Engineer: How does a nanobody grip a small, lysine-rich protein at a site that mixes hydrophobic side chains with charges of both signs? The target is small ribosomal subunit protein bS18.

Target sequence: MAMKKFVKKRKKVNFFAKNKINYIDYKDVELLKKFISGNGQILPRRITGTSPKHQRQLAVAIKRARQMALLPYVID

Starting nanobody: QVQLQESGGGLVQAGGSLRLSCAASRSLPGLLAYNWYRQPPGMQRELVATIRSSGRTNYADSVKGRFTISRDRARNTVYLQMNSLKPEDTGVYYCNAAVSNGSPTDDDEYWGQGTQVTVSS

Modelled complex:
């Protein structure tokens, strides 16, 4: 009976602030992938804890990465 | 399982230089960043330098201009070039790799064993 009795100590911390990321680079493909769902949608701030400022930068970076063929428009 | 192995530590006089190496046992799918941390005697471990998978770097203020992190993708190796060393740079230096695990709020971390750097005055 493997119940999840563990309590996460931290919830919905802005990943970019925690990691001192001031600039979201479209070339950071693995970072961008963390914030894209399996169907290709950008994860909402409510789920990720991302600030409005970082969310806007994230959206721009993802769009640019797709245009540069670093990310697919459809996630295989 | 991925293993990180540091090398290049040692004893050096103030003003000297050392180059630390961290070899990963294989390439890391989902790599977010390699980091160098250090733990001075009797103190908590602190972040020194980061190189993100894009190549973008970041440094602690205490080492800016003196330390350079770089990466050789072909050899799965990350380096920390430490110049103009000071006694306060003494400590155990650890290599760390942050790898995405599919969570937007968390990642997996891999740590090396650490290499001692001692800077004598």
């Amino acid at each position: 009976m493997a119940m999840k009795k563990f309590v996460k100590k931290r919830k919905k911390v802005n990943f970019f602030a925690k990691n001192k990321i001031n600039y979201i680079d479209y070339k950071d493909v693995e970072l961008l992938k963390k914030f894209i769902s399996g169907n290709g949608q950008i994860l909402p701030r409510r789920i990720t804890g991302t600030s409005p400022k970082h969310q806007r930068q994230l959206a721009v970076a993802i769009k640019r990465a797709r245009q540069m063929a670093l990310l697919p428009y459809v996630i295989d | 399982q991925v293993q990180l192995q540091e090398s290049g530590g040692g004893l050096v006089q103030a003003g000297g230089s050392l180059r630390l190496s961290c070899a990963a046992s294989r390439s890391l799918p989902g790599l977010l960043a390699y980091n160098w941390y250090r733990q001075p005697p009797g103190m908590q471990r602190e972040l020194v330098a980061t190189i993100r998978s894009s190549g973008r770097t970041n440094y602690a203020d205490s080492v800016k201009g003196r330390f350079t992190i770089s990466r050789d993708r072909a050899r799965n190796t990350v380096y920390l070039q430490m110049n103009s060393l000071k006694p306060e740079d003494t400590g155990v230096y650890y290599c760390n790799a942050a790898v995405s695990n599919g969570s937007p709020t968390d990642d997996d971390e891999y740590w090396g064993q650490g290499t001692q750097v001692t800077v004598s005055s």

Analyst: It has to cover the greasy surface without stranding charged groups away from water or a partner. Every structure and binding effect here is computed, not measured. Numbering is sequential along each chain, not an antibody scheme. Each round edits the parent, the best design so far, and the starting nanobody has no reliably predicted placement on the target.

Engineer: What about L to Y at position 32 in CDR1, with R to K at position 52 in CDR2?

Analyst: The pair is inferior by the score, so the parent stays. Neither version docks convincingly, leaving no contacts to explain why.

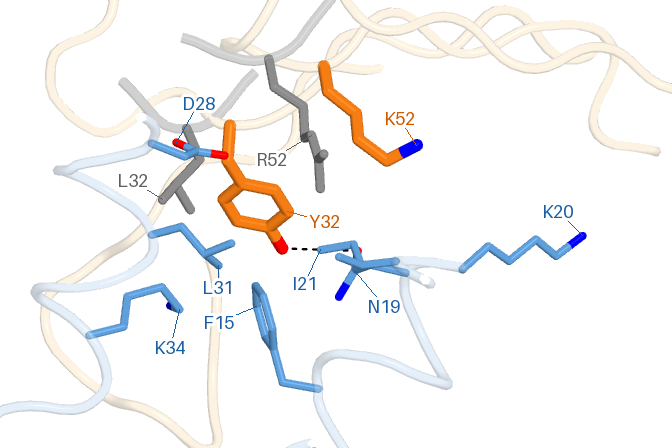
Edits at positions 32 (L to Y) and 52 (R to K) near target F15, D28 and K34, with old side chains gray, new ones orange and target residues blue. In every panel, a dashed line is a polar contact in that particular model; the text goes by what most predictions agree on, which may be fewer bonds.

Engineer: And A to L at position 33 in CDR1?

Analyst: That is predicted to boost binding greatly, and it becomes the parent. A defined binding mode appears, with L33 resting against target F15 and N19. Leucine probably fills a space beside the aromatic ring that alanine's methyl cannot.

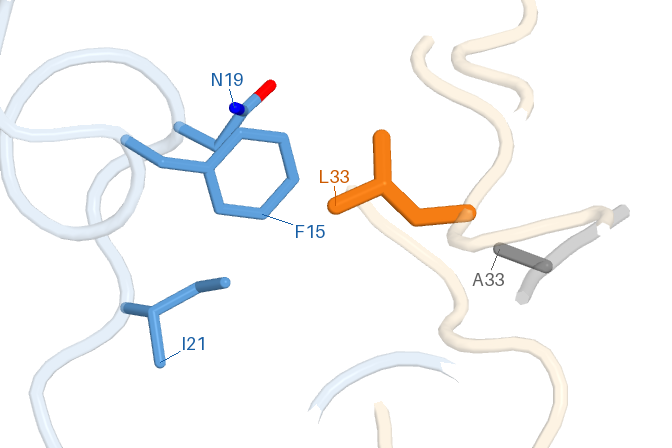
A to L at position 33, with target F15, N19 and I21.

Engineer: L to I at position 31 in CDR1, plus D to A at position 108 in CDR3?

Analyst: Together they are predicted to be deleterious and are dropped. Either residue at 31 only grazes target E30, and 108 has no consistent partner. Elsewhere, binder D107 gains a salt bridge to target K34, while binder T105 leaves target I47 and binder S103 loses its bond to K34. The cost may be indirect, through loop shape.

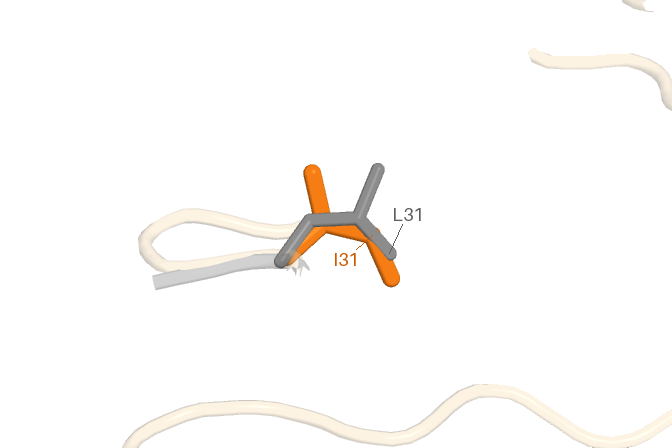
L to I at position 31, with no target residue near enough to draw.

Engineer: D to G at position 106 in CDR3?

Analyst: The edit is predicted to be neutral, so the parent stands. Glycine gives up contact with target R10 but keeps the backbone hydrogen bond to target K34, suggesting that the main chain matters most here.

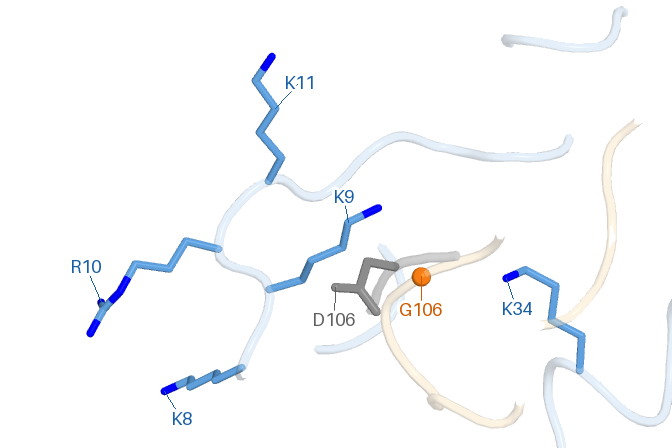
D to G at position 106, with target R10, K34 and neighboring lysines.

Engineer: L to Q at position 32, with A to V at position 98 in CDR3?

Analyst: These are predicted to diminish binding sharply and are discarded. In the parent, L32 lies against target F15 and E30, and A98 brushes F15; now the nanobody has no dependable placement. A polar amide may spoil the hydrophobic cover, or valine may crowd it.

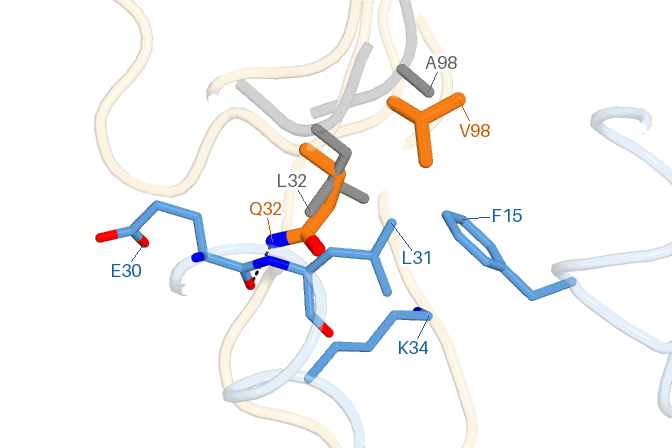
L to Q at position 32 and A to V at position 98, with target F15, E30, L31 and K34.

Engineer: S to N at position 54 in CDR2, and D to Q at position 106?

Analyst: By the score this is inferior, and the parent remains. The hydrogen bond from 54 moves from target D28 to D25, and binder R52 loses its salt bridge to D28. Q106 lacks both the R10 contact and the backbone bond to target K34. Either edit could be responsible.

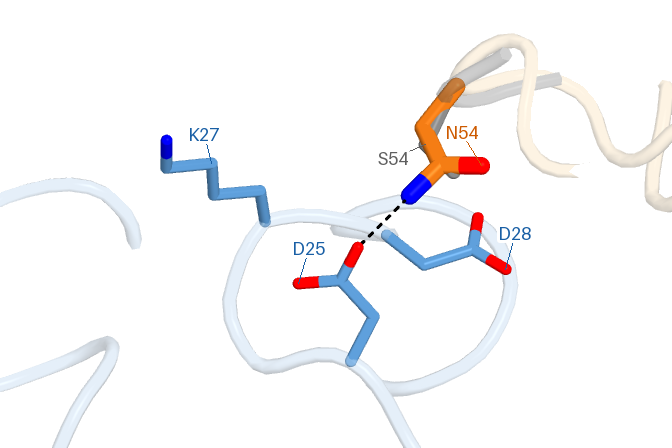
S to N at position 54, with target D25, K27 and D28.

Engineer: L to Y at position 33?

Analyst: It is predicted to be strongly deleterious, so leucine stays. Tyrosine hydrogen-bonds to target N19 but gives up target F15. The nanobody shifts, and binder L32 comes off F15 too. The ring is probably too bulky for this spot.

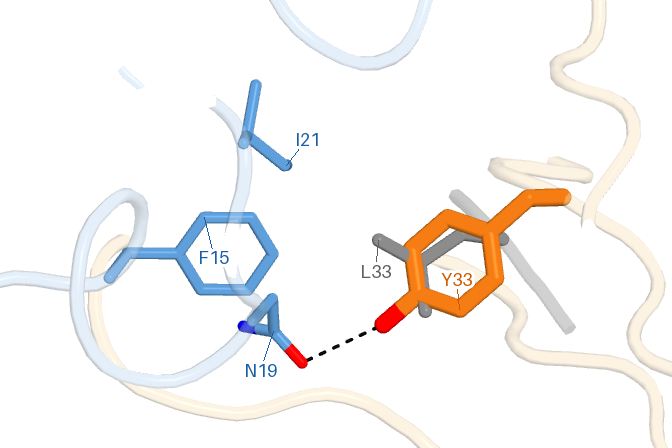
L to Y at position 33, with target F15, N19 and I21.

Engineer: R to P at position 52, with S to G at position 53, both in CDR2?

Analyst: The combination is predicted to diminish binding and is not kept. R52 lies against target I21, hydrogen-bonds to the backbone of target Y23 and pairs with target D28; proline merely skims D28. Position 53 trades one faint contact for another, and binder R56 loses its salt bridge to target D25. Losing those charge pairs is a plausible cause, though both edits also alter backbone flexibility.

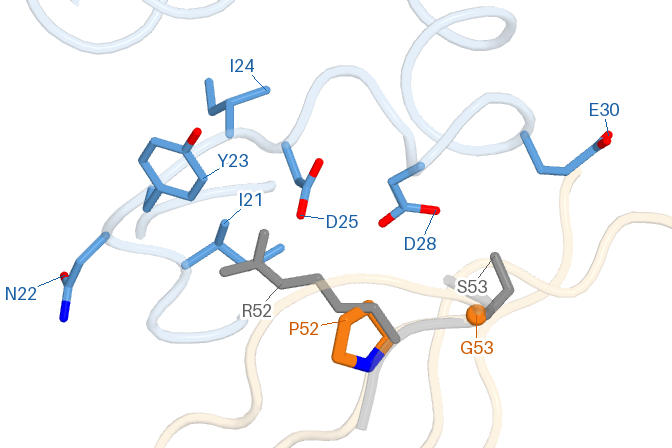
R to P at position 52 and S to G at position 53, with target I21, Y23, D25, D28 and E30.

Engineer: S to G at position 54, and Y to F at position 110 in CDR3?

Analyst: This design is inferior by the score and is set aside. Serine's side-chain hydrogen bond to target D28 gives way to a backbone one, while neither residue at 110 holds a lasting target contact. The serine hydroxyl may matter, but an internal role for Y110 is also possible.

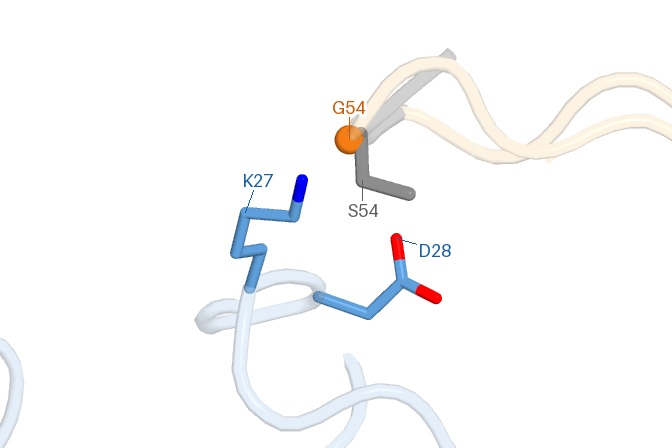
S to G at position 54, with target K27 and D28.

Engineer: D to E at position 107 in CDR3?

Analyst: The edit is predicted to be beneficial and joins the parent. Glutamate keeps aspartate's contact with target F15 and adds salt bridges to target K18 and K34. One more methylene apparently brings the charge within reach of both lysines.

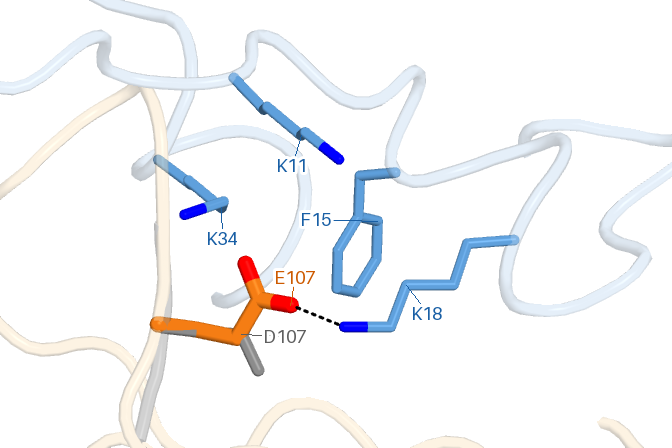
D to E at position 107, with target K11, F15, K18 and K34.

Engineer: D to N at position 106?

Analyst: It is about level by the score, so D106 stays. In this parent, aspartate forms a salt bridge with target R10. Asparagine loses that but retains the backbone bond to target K34, so the charge pair seems dispensable.

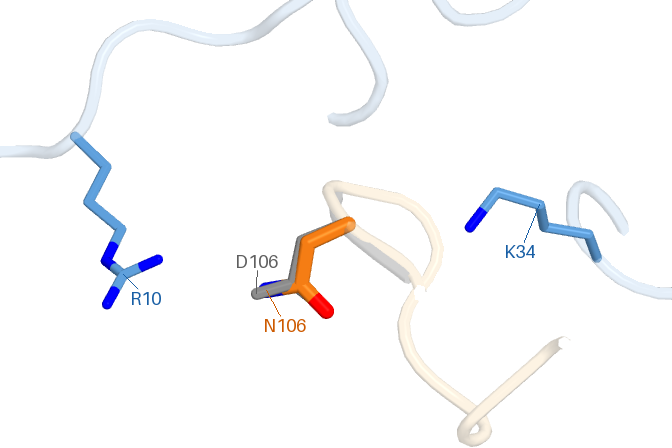
D to N at position 106, with target R10 and K34.

Engineer: G to D at position 30 and N to S at position 35, both in CDR1?

Analyst: The pair is superior by the score, and both carry forward. The local contacts do not explain it: D30 puts a negative charge near target E30, which glycine only grazed, and S35 loses asparagine's hydrogen bond to target N19. However, binder T50 now meets N19, and binder R52 and S53 gain contacts with target D28. CDR2 may be seated better, though neither edit can be credited alone.

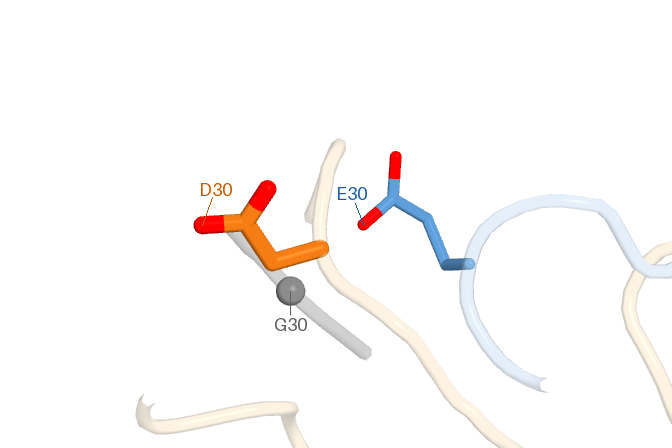
G to D at position 30, with target E30.

Engineer: On this parent, what does D to N at position 106 do?

Analyst: It is again predicted to be neutral and is not adopted. Both residues offer just the backbone hydrogen bond to target K34, which needs no side-chain charge.

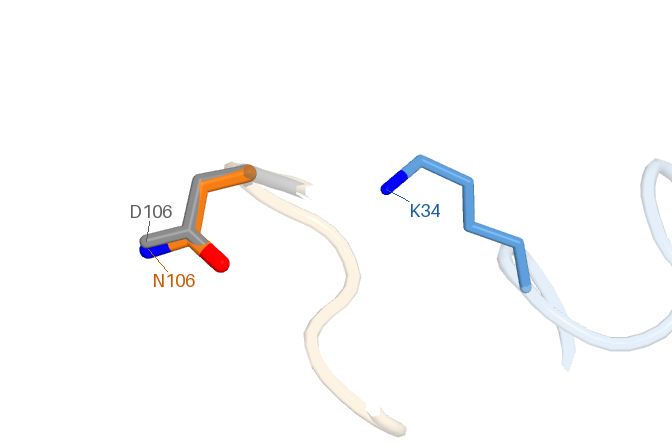
D to N at position 106, with target K34.

Engineer: S to L at position 103 in CDR3?

Analyst: Leucine is predicted to diminish binding, so serine remains. The backbone hydrogen bond to target K34 fades to a glancing contact, and binder T50 leaves target N19. The larger side chain may bend the loop without finding a hydrophobic partner.

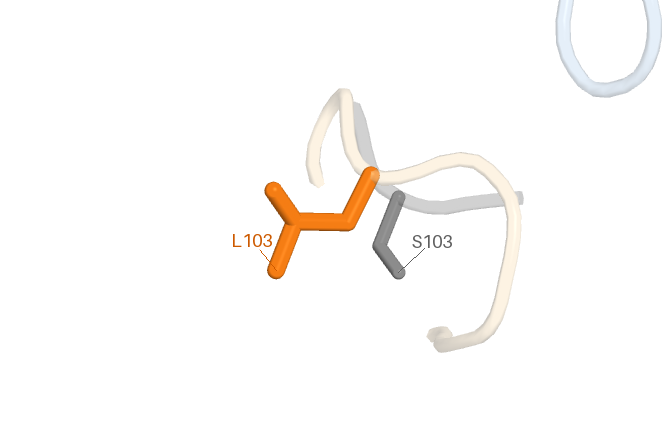
S to L at position 103, with no target residue near enough to draw.

Engineer: L to I at position 31, by itself?

Analyst: The prediction is neutral, and the parent is unchanged. Both isomers only brush target E30. This hints that D to A at position 108 caused the earlier loss, although that round had a different parent.

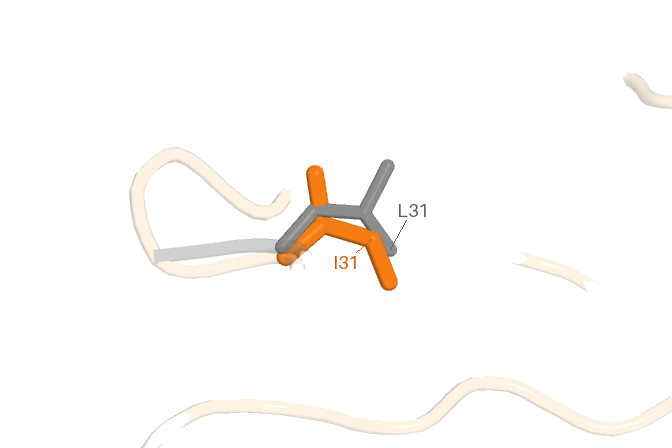
L to I at position 31, with no target residue close enough to show.

Engineer: D to G at position 30, with P to K at position 104 in CDR3?

Analyst: The two are predicted to be deleterious and are rejected. Glycine removes the like charge near target E30, and lysine keeps proline's contact with target L43 while adding hydrogen bonds to the backbone of target K33 and I36. Those apparent gains do not account for the result. Proline's rigidity may be missed, or D30 may help indirectly.

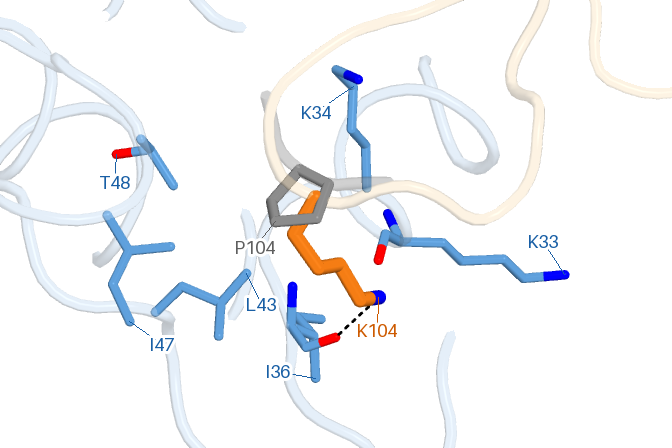
P to K at position 104, with target K33, K34, I36 and L43.

Engineer: L to M at position 33?

Analyst: Methionine is far inferior by the score, so leucine stays. It still meets target F15 and N19, while binder T50 loses N19 and the CDR2 contacts rearrange somewhat. That hardly explains so large a drop. Considering alanine and tyrosine too, I infer that the site prefers leucine's particular size and branched shape.

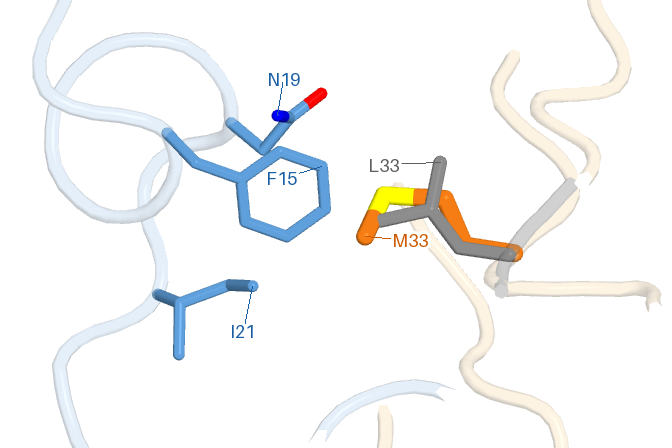
L to M at position 33, with target F15, N19 and I21.

Engineer: Which design is best overall?

Analyst: The one carrying A to L at position 33, D to E at position 107, G to D at position 30 and N to S at position 35. It is far superior to the start by the score, with a confidently predicted interface.

Final nanobody: QVQLQESGGGLVQAGGSLRLSCAASRSLPDLLLYSWYRQPPGMQRELVATIRSSGRTNYADSVKGRFTISRDRARNTVYLQMNSLKPEDTGVYYCNAAVSNGSPTDEDEYWGQGTQVTVSS

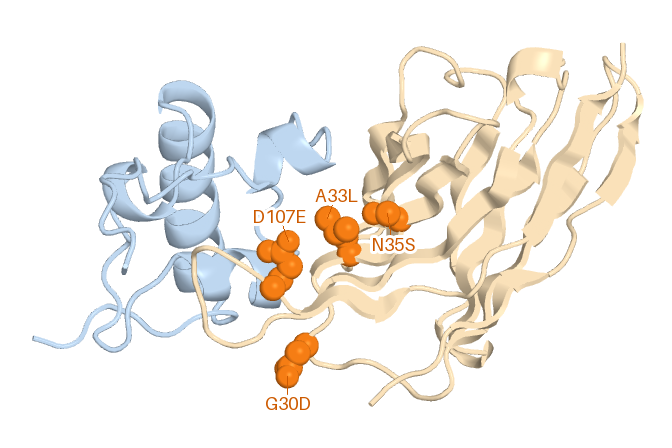
The whole final complex, with the target pale blue, the binder pale orange and side chains that differ from the start as orange spheres.

Engineer: So what does this target want from a binder?

Analyst: The predictions favor hydrophobic cover over target F15 on its helix, from binder L33 and its neighbor L32. Beside them, position 107 needs an acid long enough to reach target K18 and K34. The target's acidic loop suits arginines and a small hydrogen-bond donor: binder R52 and S54 at D28, and binder R56 at D25. Those CDR2 preferences, like the one for L32, rest on paired edits or contacts alone.

In CDR3, the models favor backbone bonds from 103 and 106 to target K34, with binder P104 and T105 against target L43 and I47. Binder D30 and S35 are favored as a pair, while 31 tolerates isoleucine and 106 tolerates glycine or asparagine. The predictions argue against alanine, tyrosine or methionine at 33, leucine at 103, and trading the fit around target F15 for a hydrogen bond.